Biochemist: The site poses a mixed chemical problem: exposed aromatic rings and prolines lie among acidic loops, so a binder must cover greasy surface without stranding charges. The target is DNA polymerase III subunit chi, from Pseudomonadota.

Its sequence is: MTRIDFHLNVSDHLLYTCRLIRKAYGSGLKIVCYSTRPEVLENLDKLLWTFSEEDFLPHVLSGHPGVADTPIVLTDKADDISHYDLLINLDEQWPPFFARFERLVEIVGTDESNKALARQRYKFYKERGYPLNTFDRATA

The starting 66-residue minibinder is: QIEITSKVGYLLVYVKAKGKKYKRATVKGASPKVKVMMMILSNGDVDVPIKRLEPNKEYELVLFEN

Predicted structure:
């Protein structure tokens, strides 16, 4: 059953996501990042290449011929994704395929409209009986 | 076939192997701060991200089969 963690009050979604990906990748996990907004995926893609001065976080977008061979995948859809360890949601809607992952991380910003949409996703998961945890990152 | 994507701060080079088996990549003329990775795909193609290149300077990417 997917374990769902809400990381609240994150001031920089993309930088926070890069740090989370680096930690999970260093632990040997395979990671999928989800958004339906192409600018979010494009900006994350650029940041993942440049975020660390000394190394690379190997990643591709869905549709790339290397999706199955690459530990980090950025996607707007469920198709051709074989990773099951960690799903990171950067979208305002829940990922429709989330339940096949061992863990889902929800990243919630400081903006009130973003928080309101996140409360709707929290309620959706809670009503379905998924294990939920929250972590306040305002001081991280 | 070689496909190159140039962005601010990094360059992505995609090389179709066409039956060759590449094993490593180097950037000739690069200072030690330049970083390169070679991602070998199951079809044999390679994806080569390169970063910390100096603007307006020429470099040579060399792929080795050994």
């Amino acid at each position: 059953m997917t374990r769902i963690d809400f990381h609240l009050n994150v001031s920089d979604h993309l930088l926070y996501t890069c740090r989370l990906i680096r930690k999970a990748y260093g632990s040997g996990l395979k990671i999928v990042c989800y958004s339906t907004r192409p600018e979010v995926l494009e900006n994350l893609d650029k940041l993942l290449w440049t975020f660390s001065e000394e190394d690379f976080l190997p990643h591709v977008l869905s549709g790339h011929p290397g999706v199955a061979d690459t530990p980090i995948v950025l996607t707007d859809k469920a198709d051709d994704i074989s990773h099951y360890d960690l799903l990171i949601n950067l979208d305002e809607q829940w990922p429709p395929f989330f339940a096949r992952f061992e863990r889902l991380v929800e990243i919630v910003g400081t903006d009130e409209s973003n928080k309101a949409l996140a409360r709707q996703r929290y309620k959706f998961y809670k009503e379905r009986g998924y294990p939920l945890n929250t972590f306040d990152r305002a001081t991280a | 076939q070689i496909e190159i994507t140039s962005k601010v701060g990094y360059l992505l080079v995609y090389v179709k192997a066409k039956g060759k088996k590449y094993k490593r990549a180097t950037v000739k003329g690069a200072s030690p701060k330049v970083k390169v990775m070679m991602m070998i795909l199951s079809n044999g193609d390679v994806d080569v991200p390169i970063k910390r290149l100096e603007p307006n300077k020429e470099y040579e990417l060399v792929l080795f089969e050994n």

Structural biologist: Every structure and every effect of a replacement is inferred from prediction, not measured. The starting design has no convincing docked position. It is the first incumbent, the best design so far, on which each variant is built and judged.

Biochemist: Take Arg52 to Lys, in a binder loop. Is that a stronger binder?

Structural biologist: Yes, it is predicted to be stronger. A defined complex appears, with Lys52 forming a salt bridge to the target's Glu53. Both side chains are positive, so charge alone cannot explain the gain. This variant becomes the incumbent.

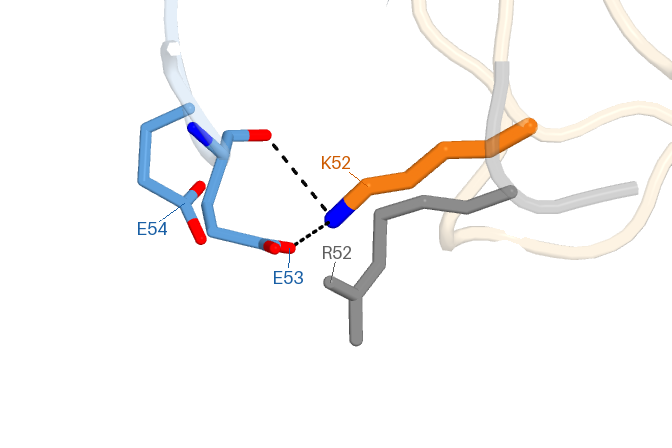
Arg52 to Lys near target Glu53 and Glu54, with the old side chain gray, the new one orange and target residues blue. Each close-up shows one of several predicted models, with close polar atoms joined by dashes; the text counts only contacts that most of the models share.

Biochemist: What is expected of Ile50 to Leu, in the binder's fifth strand?

Structural biologist: Binding is likely much impaired. Ile50 only grazes target Trp49 and Phe56, yet its isomer leaves no reliable pose. Perhaps the beta-branched side chain helps shape the strand.

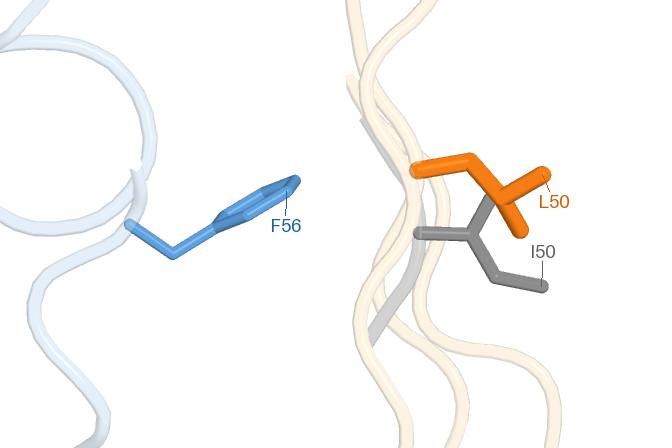
Ile50 to Leu beside target Phe56.

Biochemist: Is Lys35 to Tyr, with Ser42 to Tyr, worth pursuing?

Structural biologist: No, predicted binding is far worse. Lys35, in the fourth strand, pairs with target Glu54 and rests on Phe56, while Ser42, in a loop, hydrogen-bonds to target Asp69. The variant has no dependable placement, and either replacement could be responsible.

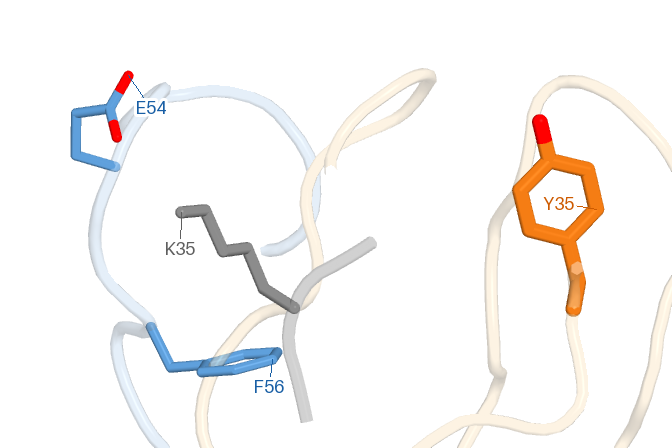
Lys35 to Tyr near target Glu54 and Phe56, with the variant overlaid on the earlier pose.

Biochemist: Would Leu11 to Asn, in the second strand, make a stronger or weaker candidate?

Structural biologist: Much weaker, the model suggests. Leu11 merely brushes target Trp49, so contacts hardly explain why docking becomes uncertain. It may support the binder's own fold.

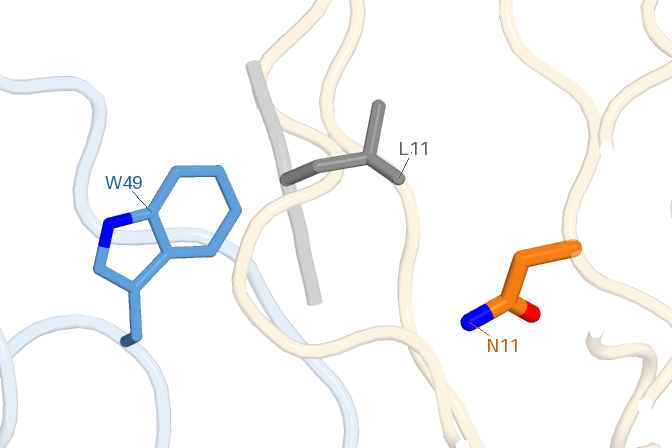
Leu11 to Asn near target Trp49, overlaid on the earlier pose.

Biochemist: Is the binder worse after Ser42 to Arg?

Structural biologist: Yes, far worse in the prediction, with no credible complex. Arginine might seem a natural partner for target Asp69, but serine bonds to it through both backbone and side chain, a close arrangement that a long residue probably disrupts.

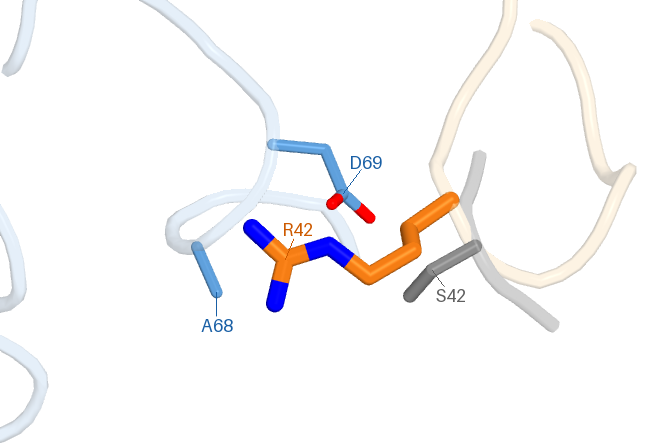
Ser42 to Arg beside target Ala68 and Asp69.

Biochemist: Does Asp47 to Asn, in the fifth strand, strengthen binding?

Structural biologist: Yes, the predicted gain is large. Asp47 lies against target His64 and hydrogen-bonds to it; Asn47 bonds instead to the backbone of target Pro65. An amide can donate to a carbonyl, as a carboxylate cannot, and shedding negative charge may suit this acidic site. Binder Met37 also settles on target Pro58, and binder Lys51 on target Trp49. This is the new incumbent.

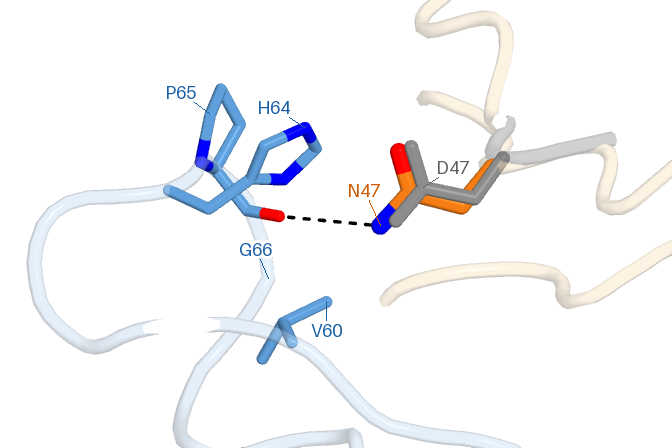
Asp47 to Asn among target Val60, His64, Pro65 and Gly66.

Biochemist: What is the forecast for Leu12 to Arg with Met39 to Leu?

Structural biologist: Likely much impaired. Leu12, in the second strand, covers target Trp49 and His64. Arg12 keeps Trp49, reaches Val60, bonds to His59 and forms a salt bridge with target Asp45. In the fourth strand, Met39 touches target Pro58 and Thr70, but Leu39 keeps only Pro58. Binder Asn47 also loses its backbone bond. The added polar contacts evidently do not compensate, though the two replacements cannot be separated here.

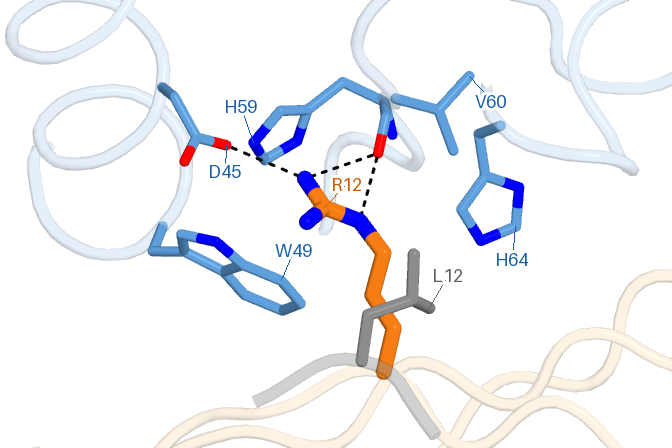
Leu12 to Arg among target Asp45, Trp49, His59, Val60 and His64.

Biochemist: Does Leu12 to Asp with Ser42 to Lys merit pursuit?

Structural biologist: No, computed binding is far worse, and the pose is unresolved. One replacement puts a charge where leucine covers target Trp49; the other removes the serine that holds target Asp69. Either might suffice.

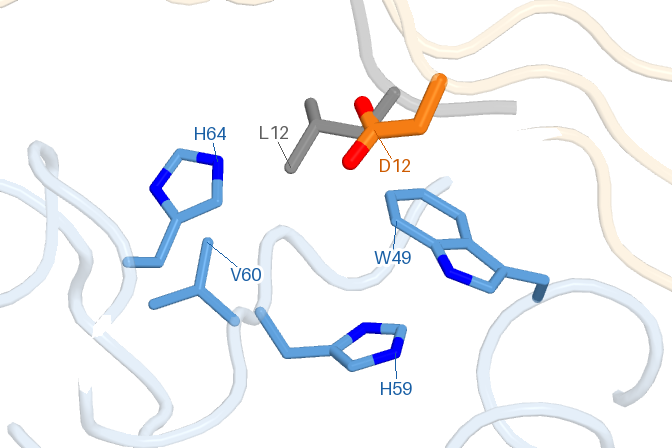
Leu12 to Asp near target Trp49, His59, Val60 and His64.

Biochemist: And Met39 to Leu alone: stronger or weaker?

Structural biologist: Much weaker, it seems from the model, with no trustworthy docking. Flexible methionine spans target Pro58 and Thr70, and shorter, branched leucine may be unable to cover both.

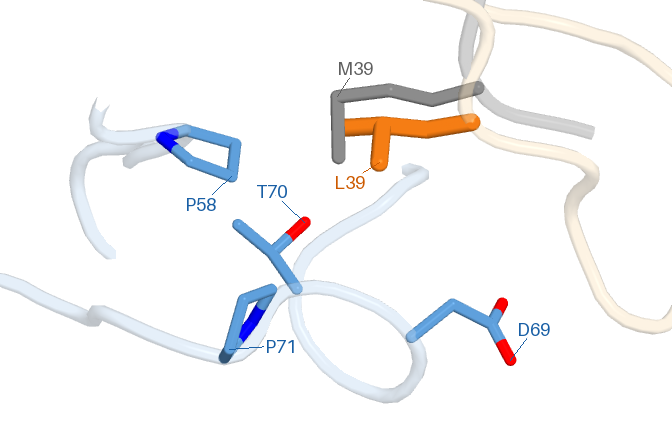
Met39 to Leu near target Pro58, Asp69, Thr70 and Pro71.

Biochemist: Does Ser42 to Asn make a worse binder?

Structural biologist: Yes, far worse by prediction, again without a settled pose. Even a modest polar substitute fails to stand in, suggesting that the bonds to target Asp69 depend on serine's size and hydroxyl geometry.

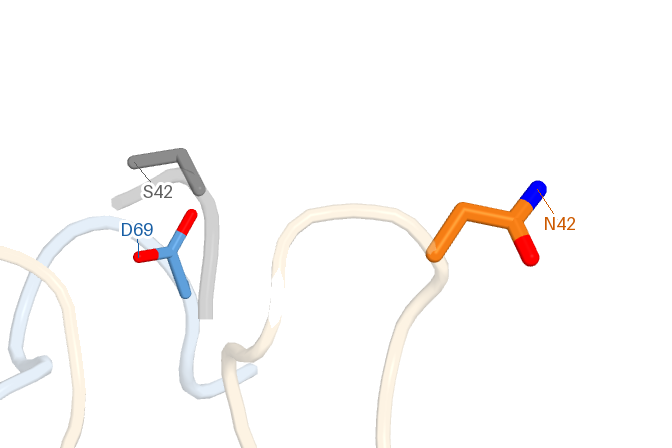
Ser42 to Asn beside target Asp69, overlaid on the earlier pose.

Biochemist: With Asn47 now present, is Ile50 to Leu stronger?

Structural biologist: No, it is predicted to be far weaker, although it does dock. Leu50 skims target Phe56 but no longer Trp49. Binder Lys51 also leaves that tryptophan, while binder Tyr10 gains contact with target Lys46. A subtle shift of the strand could be the cause.

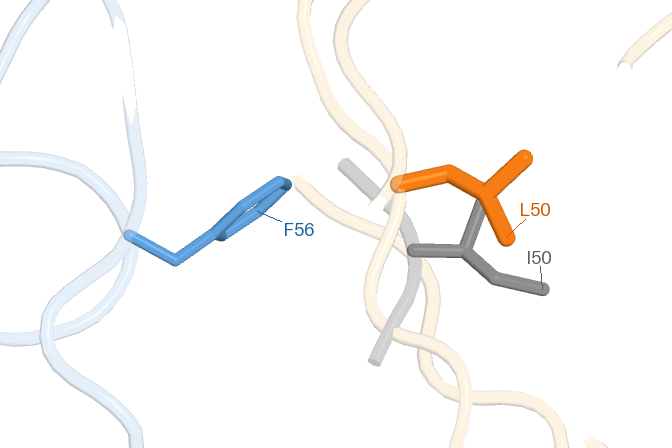
Ile50 to Leu near target Phe56.

Biochemist: What do you expect from Tyr14 to Asp with Leu41 to Met?

Structural biologist: Likely a large loss. Tyr14, in the second strand, lies on target Pro65, whereas Asp14 hydrogen-bonds to target His64. Met41, in the fourth strand, keeps leucine's contacts with target Gly66 and Asp69. The binder also loses Asn47's backbone bond and Lys51's packing on target Trp49. Uncovering the proline is a plausible cause, but neither replacement is isolated.

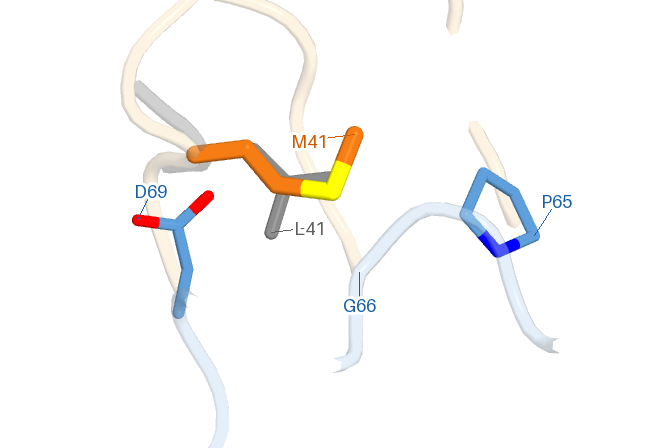
Leu41 to Met beside target Pro65, Gly66 and Asp69.

Biochemist: Is Leu11 to Met worth following up?

Structural biologist: No, modelled binding is far worse, with no clear pose. Methionine stays nonpolar, so greasiness alone appears insufficient at this position on the fringe of target Trp49.

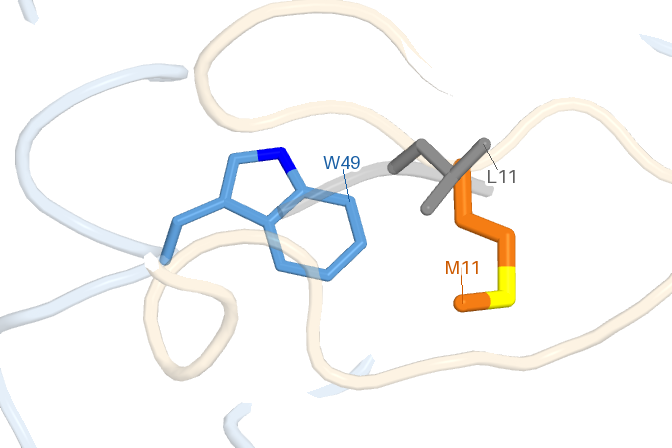
Leu11 to Met near target Trp49, overlaid on the earlier pose.

Biochemist: Would Leu11 to Trp be stronger or weaker?

Structural biologist: Far weaker, the prediction says, and its placement is uncertain too. With polar, flexible and bulky substitutes all faring poorly, I infer that leucine's shape matters within the binder, beyond its faint touch on target Trp49.

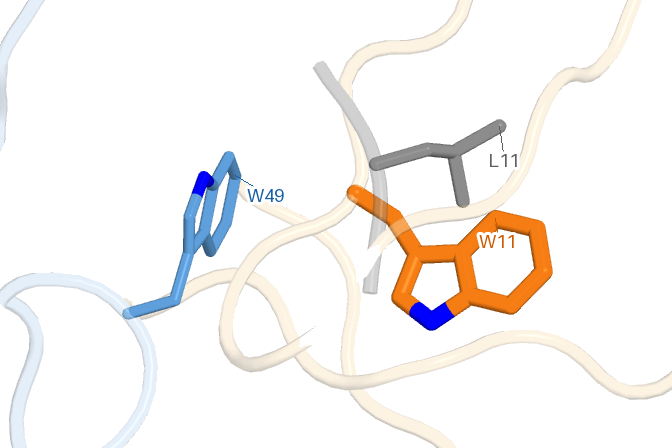
Leu11 to Trp near target Trp49, overlaid on the earlier pose.

Biochemist: Is the binder worse after Met39 to Leu together with Pro49 to Tyr?

Structural biologist: No, it is predicted to bind better. Binder Pro49, in the fifth strand, touches target Trp49 and Phe56. Tyr49 keeps both, extends to target Pro58 and His59, and hydrogen-bonds to the His59 backbone. Leu39 retains only target Thr70, and binder Lys51 comes off Trp49. Since Leu39 alone is harmful, the tyrosine probably supplies the gain, perhaps by taking over coverage of Pro58. Both replacements enter the incumbent.

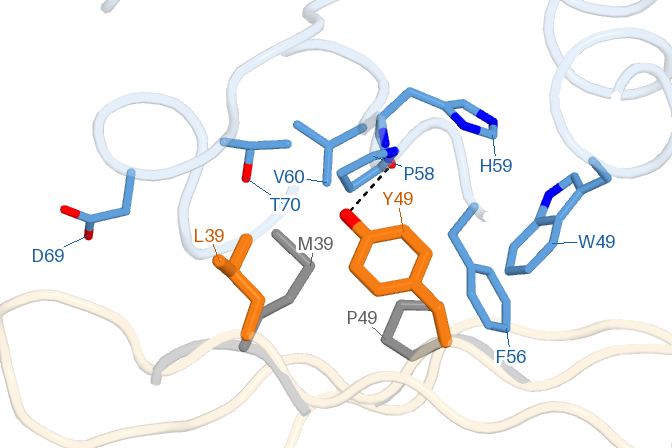
Pro49 to Tyr and Met39 to Leu against target Trp49, Phe56, Pro58, His59 and Thr70.

Biochemist: Is Lys52 to Gln stronger?

Structural biologist: No, it is expected to bind about as well. In this incumbent, Lys52 hydrogen-bonds to the backbone of target Glu53, and glutamine does likewise, so the charge looks dispensable. Lysine stays.

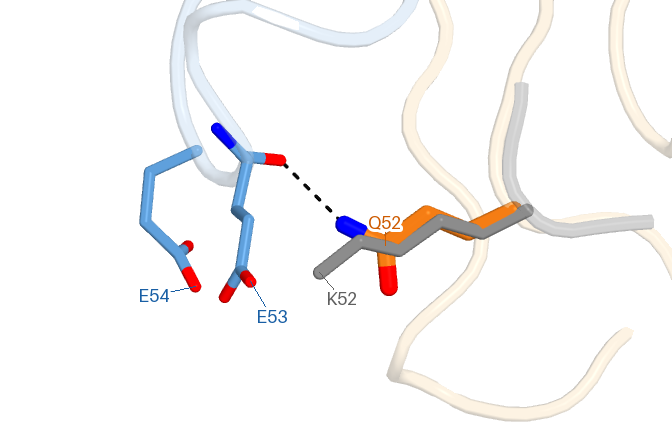
Lys52 to Gln near target Glu53 and Glu54.

Biochemist: What is the outlook for Leu12 to Phe?

Structural biologist: Likely impaired. Phenylalanine keeps target Trp49 but trades His64 for Val60. The larger, flat ring presumably fits this spot less well than leucine.

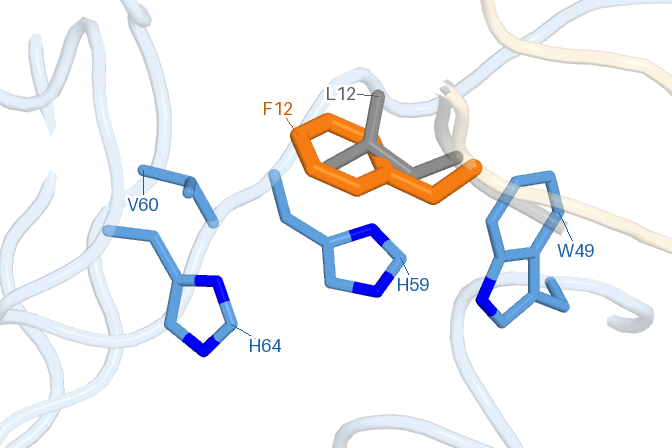
Leu12 to Phe among target Trp49, His59, Val60 and His64.

Biochemist: Is Tyr10 to His, in the second strand, worth pursuing?

Structural biologist: Not for binding, which is predicted to be essentially unchanged. Tyr10 rests on target Trp49 and Thr50; histidine keeps only Trp49, suggesting that the threonine contact adds little. Tyrosine stays.

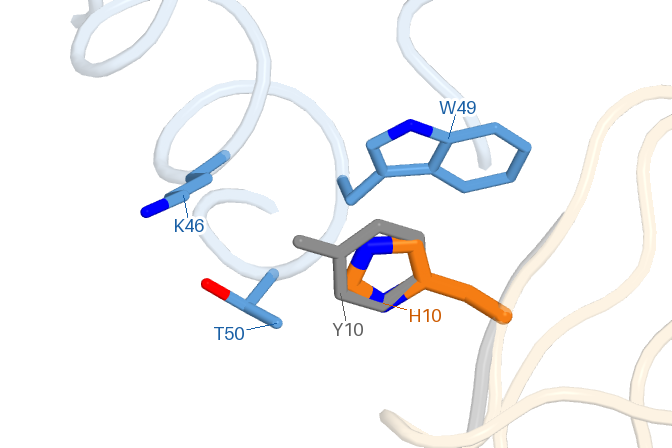
Tyr10 to His near target Lys46, Trp49 and Thr50.

Biochemist: Which design is best overall?

Structural biologist: The one carrying Arg52 to Lys, Asp47 to Asn, Met39 to Leu and Pro49 to Tyr. It has a confidently modelled interface and is predicted to bind far better than the start.

Its sequence is: QIEITSKVGYLLVYVKAKGKKYKRATVKGASPKVKVMMLILSNGDVNVYIKKLEPNKEYELVLFEN

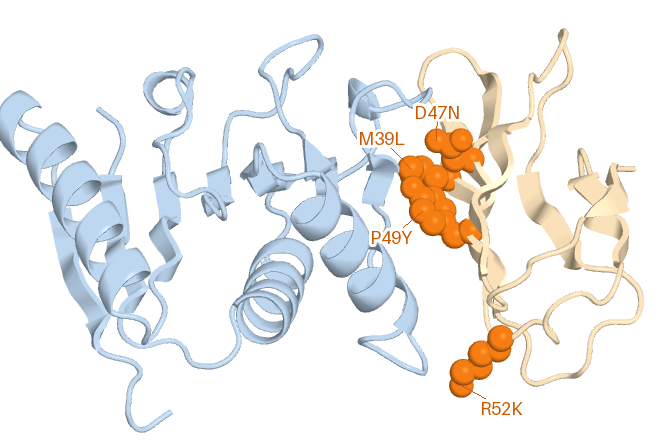
The final complex, with the target pale blue, the binder pale orange and side chains that differ from the start as orange spheres.

Biochemist: So what does this target want from a binder?

Structural biologist: The predictions favor nonpolar cover for its rings and prolines, edged with well-placed hydrogen bonds. Binder Tyr49 spans target Trp49, Phe56, Pro58 and His59, supported by the binder's Leu12, Met37 and a ring at position 10. Binder Tyr14 covers target Pro65, and Leu41 lies on target Gly66 and Asp69.

For polar contacts, they favor neutral Asn47 at the target's Pro65 backbone and small Ser42 at its Asp69. Along the acidic loop, binder Lys35 pairs with target Glu54, Lys51 bonds to the backbone of target Trp49, Ser52 and Asp55, and position 52 accepts lysine or glutamine.

They argue against enlarging binder Ser42, putting an acid at 47, making position 12 bulky or, less certainly, charged, and using Leu39 without Tyr49. They also favor keeping binder Leu11 and Ile50, which scarcely meet the target yet tolerate none of the replacements tried.